Minibinder variants against 7,8-dihydroneopterin aldolase

A loop proline on bacterial 7,8-dihydroneopterin aldolase lies at the centre of this site, where side chains from the minibinder's first and second helices meet. Beside it, a short target helix presents a leucine among charged residues. All structures and outcomes here are computed rather than measured, so every statement about binding is a prediction from a modelled interface.

Target sequence: MDIIRISGIKSFGHHGALPEEKRLGQRFTVSVDLEIDTRPAAAADNLKLTVNYADVIREVEGQLTGKPVYLIETLAQQIAARILGTFMVVKAVTVEVNKPFAPVAAEFDSISVKIRRERV

Starting binder: SILEAHIAELSEPLLRLLRYYLRRARRAIRRRKKAGEISAKEAKEQMVAARKQIRKVLRRFLRSVADSEKYGQITPAHIEQILDNLFLATQ

Backbone model:
Amino acid sequence: MDIIRISGIKSFGHHGALPEEKRLGQRFTVSVDLEIDTRPAAAADNLKLTVNYADVIREVEGQLTGKPVYLIETLAQQIAARILGTFMVVKAVTVEVNKPFAPVAAEFDSISVKIRRERV
Amino acid sequence: SILEAHIAELSEPLLRLLRYYLRRARRAIRRRKKAGEISAKEAKEQMVAARKQIRKVLRRFLRSVADSEKYGQITPAHIEQILDNLFLATQ
């Protein structure tokens, strides 16, 4: 299955288990891999036969700026479900949610979850 | 002023985080010292290192918050002053 990748979607959100995270917020970074057959769109050179990347980014940003959740696992699940529910041409999605600025007293580059969901 | 209000809004929850992480670090270091794993001198050195690490974490978090529309007036200099004041309040 062909993959369309949108990397590094950045938005500010208030997700997190810490009260300070919910109150102050932080920047999240999301990457998505969309499993789609790209051959029909390529053969016809037709934007309507594939997924509109701007629409996917808008949906991800909506989840990031939306109702806070405790876990980035929950956030990733919600993003995956939203993409599959909105873009019927997408057969499966891989979602990676990163918290590079999480206020955790340790040395790290980022904390992330990566999930794959397919249409059931 | 709006800037002063935003500094206060950031400072209160950050002081709570700082105290939380300092308590956790102190507990862990005291446990190691009681277990004979480190000396009293090493415990003090580890506490100094923990404070530096916590400051680095809070600075990184503040930079992310300051990159928001609401707190965009907060400069790197303001961040360092906030951190200085927070650490003074824990002495």

Binder helix 1 runs past target E20, R23 and L24, while helix 2 follows the target loop from F101 to F108, which includes that proline, P103. Each variant is compared with the parent sequence, the best design up to that point.

Variant 1. For this binder, L17M/S68V is predicted to hinder binding. In the parent, L17 on helix 1 lies against target E20 and P103, and S68, in the loop after helix 2, rests on target F12. Methionine is more flexible than leucine, and valine replaces a small polar side chain with a branched nonpolar one. The variant cannot be placed reliably on the target, and neither substitution can be blamed alone.

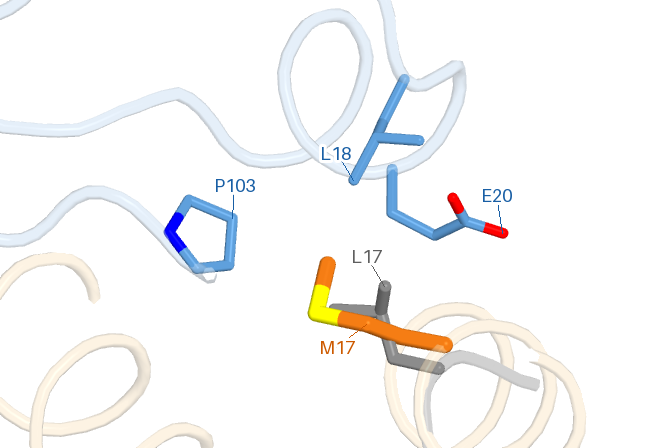
Binder L17M with target L18, E20 and P103, showing the old side chain in gray, the new one in orange and target residues in blue. Throughout, dashed lines are the polar contacts of just the one model drawn; some don't hold up in repeat predictions, and the text doesn't count them.

Variant 2. In the modelled complex, L17F is a strongly affinity-reducing change. No dependable pose emerges to show what replaces the leucine's contacts with target E20 and P103. Phenylalanine is also hydrophobic, so shape is the likelier problem: a broad, rigid ring may not fit between the target's helix and loop.

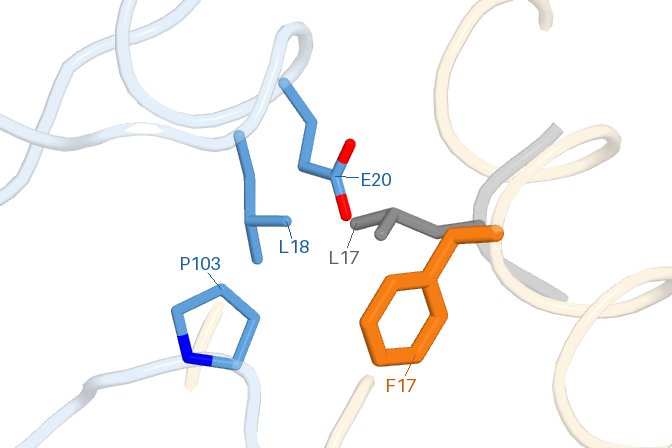
Binder L17F beside target L18, E20 and P103.

Variant 3. Predicted binding verdict, R16W/L17R: worsened. The pair removes the salt bridge from binder R16 to target E20 and puts a charge where L17 meets target P103. An arginine at 17 could in principle pair with that glutamate, but the pose is too uncertain to tell. Either substitution may account for the loss.

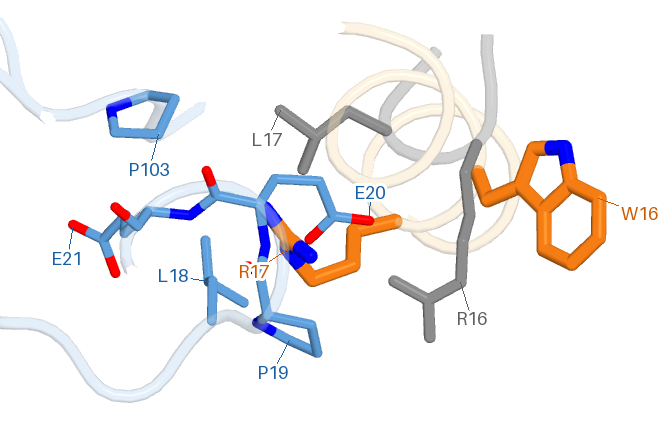
Binder R16W/L17R laid onto the parent's pose, near target P19, E20, E21 and P103.

Variant 4. F61M is expected to hinder binding. Binder F61 on helix 2 touches target L24, Q26 and P103, spanning both halves of the site. The methionine variant has no trustworthy placement, but a thin, flexible chain plausibly covers this surface less well than an aromatic ring.

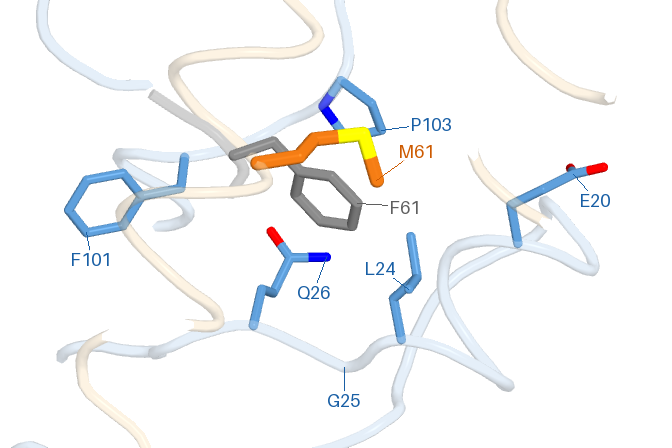
Binder F61M among target L24, Q26, F101 and P103.

Variant 5. For the binder in complex with the target, L17K sharply reduces predicted affinity. Its binding geometry is unresolved. Burying lysine's charge where leucine meets target P103 would cost hydration, probably more than nearby target E20 could repay.

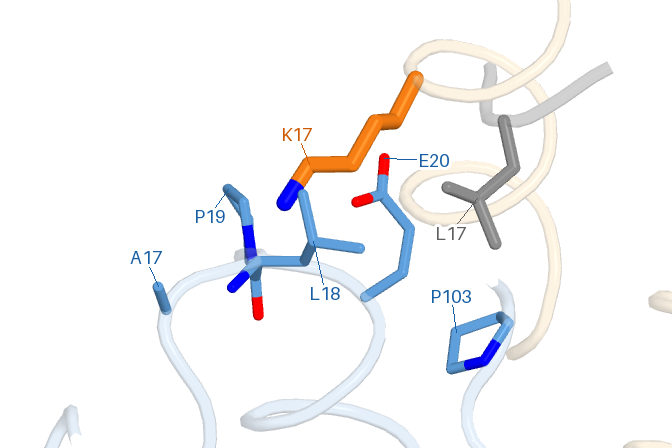
Binder L17K laid onto the parent's pose, with target L18, E20 and P103.

Variant 6. Computed binding verdict, R60K: worsened. Binder R60 on helix 2 lies against target F101 and F108 and hydrogen-bonds to the F108 backbone. Lysine yields no convincing pose despite keeping the charge, which suggests that positive charge alone is not what this position supplies. The starting binder remains the parent sequence.

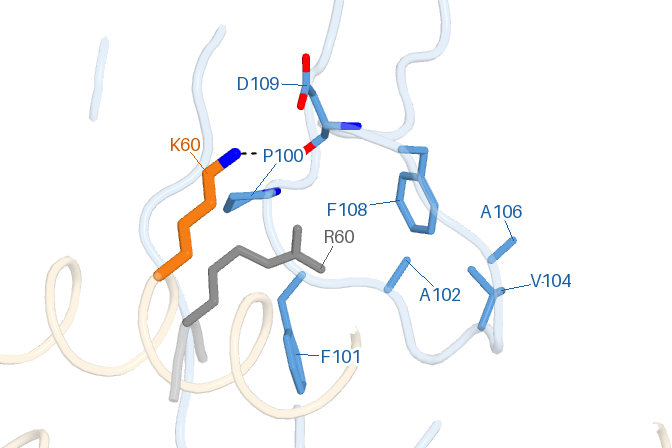
Binder R60K near target F101, A102, V104 and F108.

Variant 7. For this binder, L10V is predicted to help binding greatly. L10 on helix 1 sits against target L24, whereas the shorter valine only grazes it, and binder P13 also loses contact with target E20. These contacts do not explain the gain. L10V is carried forward.

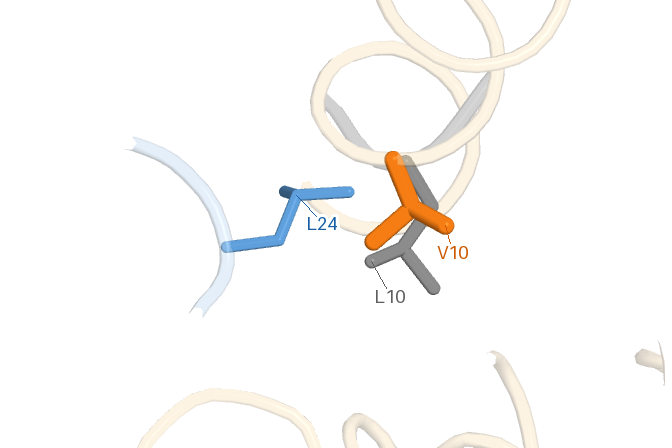
Binder L10V next to target L24.

Variant 8. In the modelled complex, P13I/V57T is a strongly affinity-enhancing change. On helix 1, I13 keeps the proline's contacts with target R23 and L24 and also reaches E20. Replacing proline restores a backbone NH, which may steady the helix. On helix 2, T57 covers target P103, V104 and A105 as the similarly shaped valine does, and adds a hydrogen bond to the V104 backbone. Binder L17 gains a backbone hydrogen bond to target E20, and binder R60 exchanges its bond to the target backbone at F108 for one at V104. Either substitution could drive the gain, and both join the parent sequence.

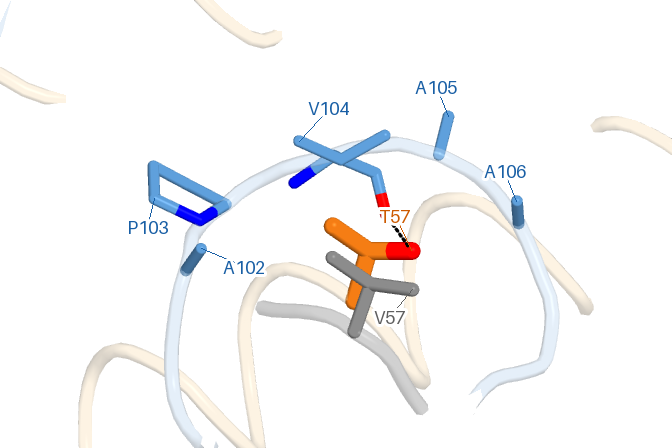
Binder V57T against target P103, V104 and A105.

Variant 9. Predicted binding verdict, S64I: much worsened. Binder S64 on helix 2 fits against target Q26 and F101 and hydrogen-bonds to the backbone of target R27. Isoleucine has no hydroxyl and needs more room. Without a reliable pose, crowding and loss of that bond remain likely explanations only.

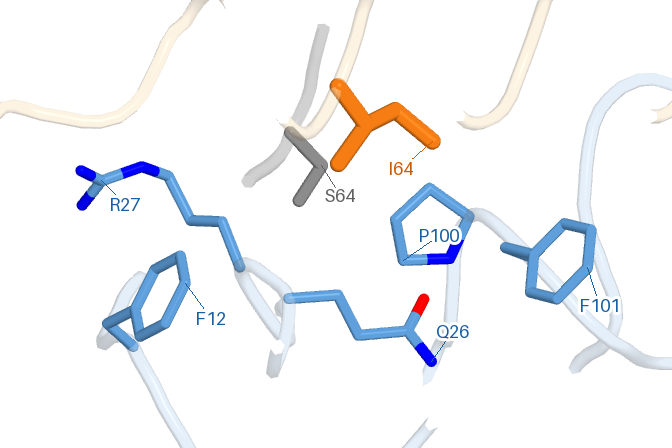
Binder S64I with target F12, Q26, R27 and F101.

Variant 10. I13L is expected to hinder binding. Leucine still touches target R23 and L24 but no longer reaches E20. Binder L14 loses target L24 and binder L17 loses its backbone bond to target E20, while a salt bridge appears between binder E9 and target R23. The two side chains are isomers, so the position of the branch seems to matter to how helix 1 sits.

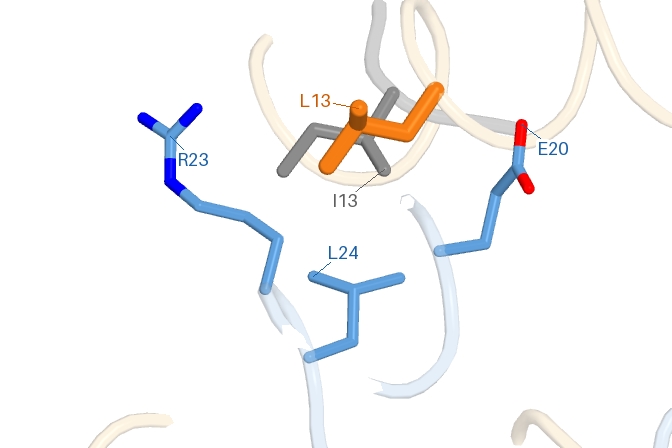
Binder I13L facing target E20, R23 and L24.

Variant 11. In the computed complex, R60N is a roughly affinity-neutral change. In this parent, R60 contacts target F101 and F108 and bonds to the backbone of target A102 and V104, whereas asparagine merely brushes F101. The contacts do not explain why so much can be lost at so little cost. Lysine's poorer result comes from a different parent, so the two are not directly comparable. R60 stays.

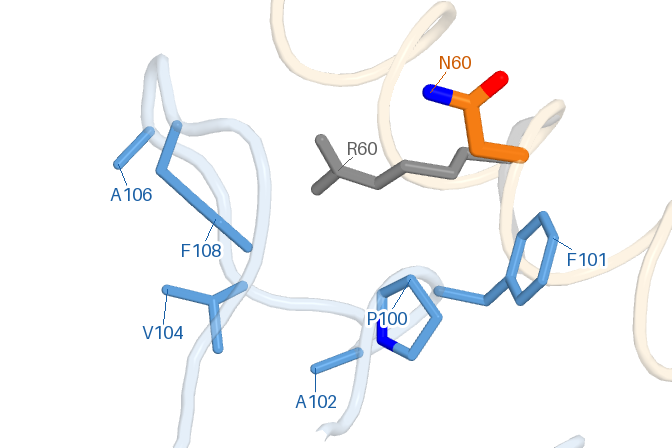
Binder R60N beside target F101, A102, V104 and F108.

Variant 12. Modelled binding verdict, V65S/S68I: much worsened. Binder V65 on helix 2 makes a hydrophobic contact with target L24, while serine only skims target F12, L24 and G25. I68 gives up the contact that S68 makes with target F12 and finds no lasting replacement. Packing appears to loosen at both positions, and their shares cannot be separated.

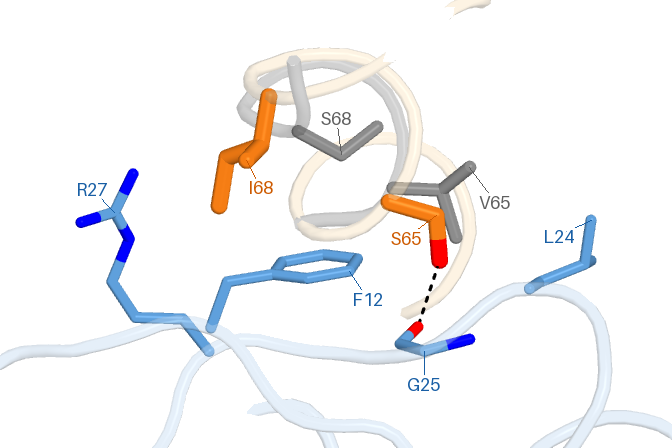
Binder V65S/S68I with target F12, L24, G25 and R27.

Variant 13. For this binder, E12R/L17F is predicted to hinder binding severely. Binder E12 on helix 1 forms a salt bridge with target R23; arginine brings a like charge and makes no stable target contact. F17 still touches target E20 and P103 but lacks the backbone bond to E20, and binder Y21 loses its bond to the target P103 backbone. L17F is already costly alone in an earlier parent, so the charge reversal's own effect is unclear.

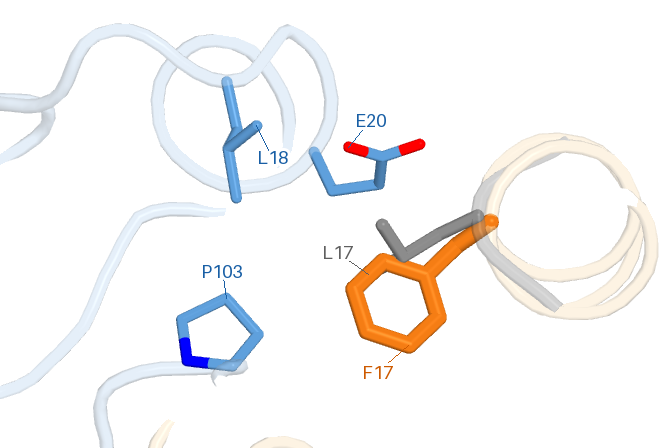
Binder L17F near target L18, E20 and P103.

Variant 14. In the modelled complex, L17H/S68I is a strongly affinity-reducing change. Histidine puts a polar ring where leucine meets target E20 and P103, and isoleucine adds bulk where serine meets target F12. No credible pose results. The outcome agrees with the other substitutions at both positions but isolates neither.

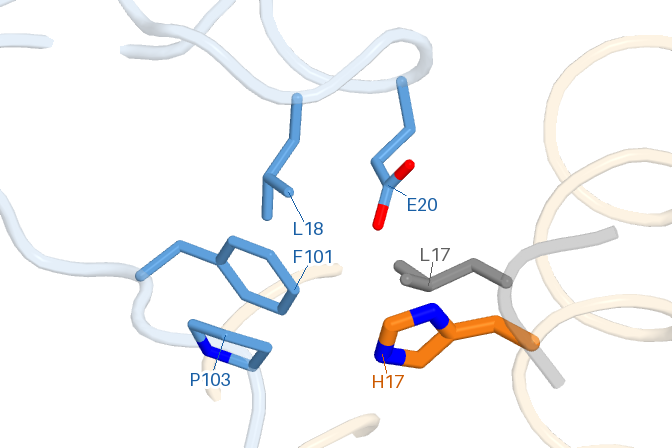
Binder L17H among target L18, E20, F101 and P103.

Variant 15. Predicted binding verdict, D67T: improved. At the end of helix 2, binder D67 forms a salt bridge with target R27. Threonine instead hydrogen-bonds to that arginine and nestles against it. A hydroxyl and a methyl group may suit arginine's mixed polar and aliphatic character, at a lower desolvation cost than a carboxylate. D67T joins the parent sequence.

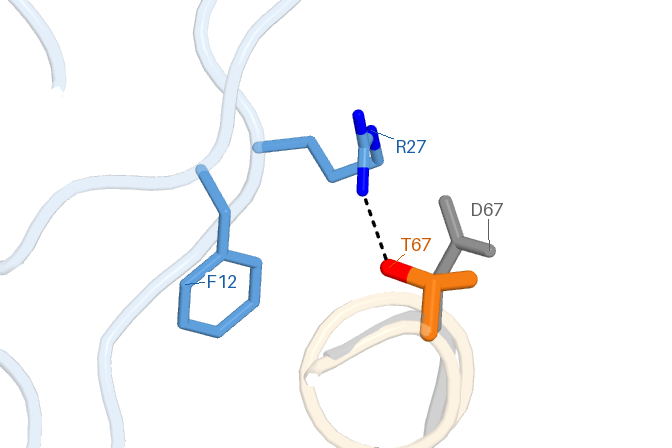
Binder D67T with target F12 and R27.

Variant 16. S68W is expected to hinder binding severely. Serine touches target F12, but the much larger tryptophan holds no persistent target contact. Elsewhere, binder L17 leaves target P103, binder V65 leaves target L24, and binder T67 loses its hydrogen bond to target R27. Such scattered losses suggest that the bulky ring shifts the whole binder. S68 stays.

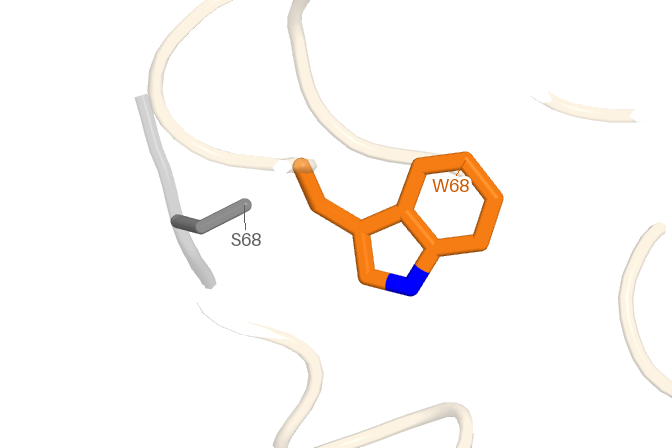
Binder S68W, with the parent laid onto the variant's pose and no target residue close enough to draw.

The best design overall carries L10V/P13I/V57T/D67T. It is predicted to bind far better than the starting binder, and its interface is modelled with confidence.

Final binder: SILEAHIAEVSEILLRLLRYYLRRARRAIRRRKKAGEISAKEAKEQMVAARKQIRKTLRRFLRSVATSEKYGQITPAHIEQILDNLFLATQ

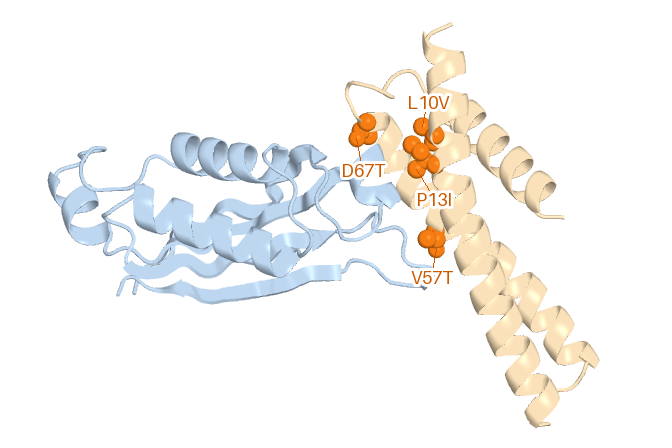
The whole final complex, with the target in pale blue, the binder in pale orange and side chains that differ from the start as orange spheres.

For this target, the predictions favor a closely fitted hydrophobic centre over target L24 and P103. That means leucine at binder position 17, phenylalanine over methionine at 61, and isoleucine over leucine at 13. Valine is preferred to leucine at binder position 10, for reasons the contacts leave open, and binder V65 adds packing against target L24.

Around that centre, they favor small hydroxyl side chains: binder T57 at the target V104 backbone (supported only jointly with I13), binder S64 at the target R27 backbone, and binder T67 against that same arginine. Binder Y21 bonds to the target P103 backbone, and binder R16 and K56 pair with target E20 and E107, though none of these is tested alone. Binder position 60 accepts asparagine about as well as arginine, so extensive contacts need not make a residue essential.

The predictions argue against a ring or positive charge at binder position 17, lysine at 60, and bulky hydrophobic replacements for the serines at 64 and 68.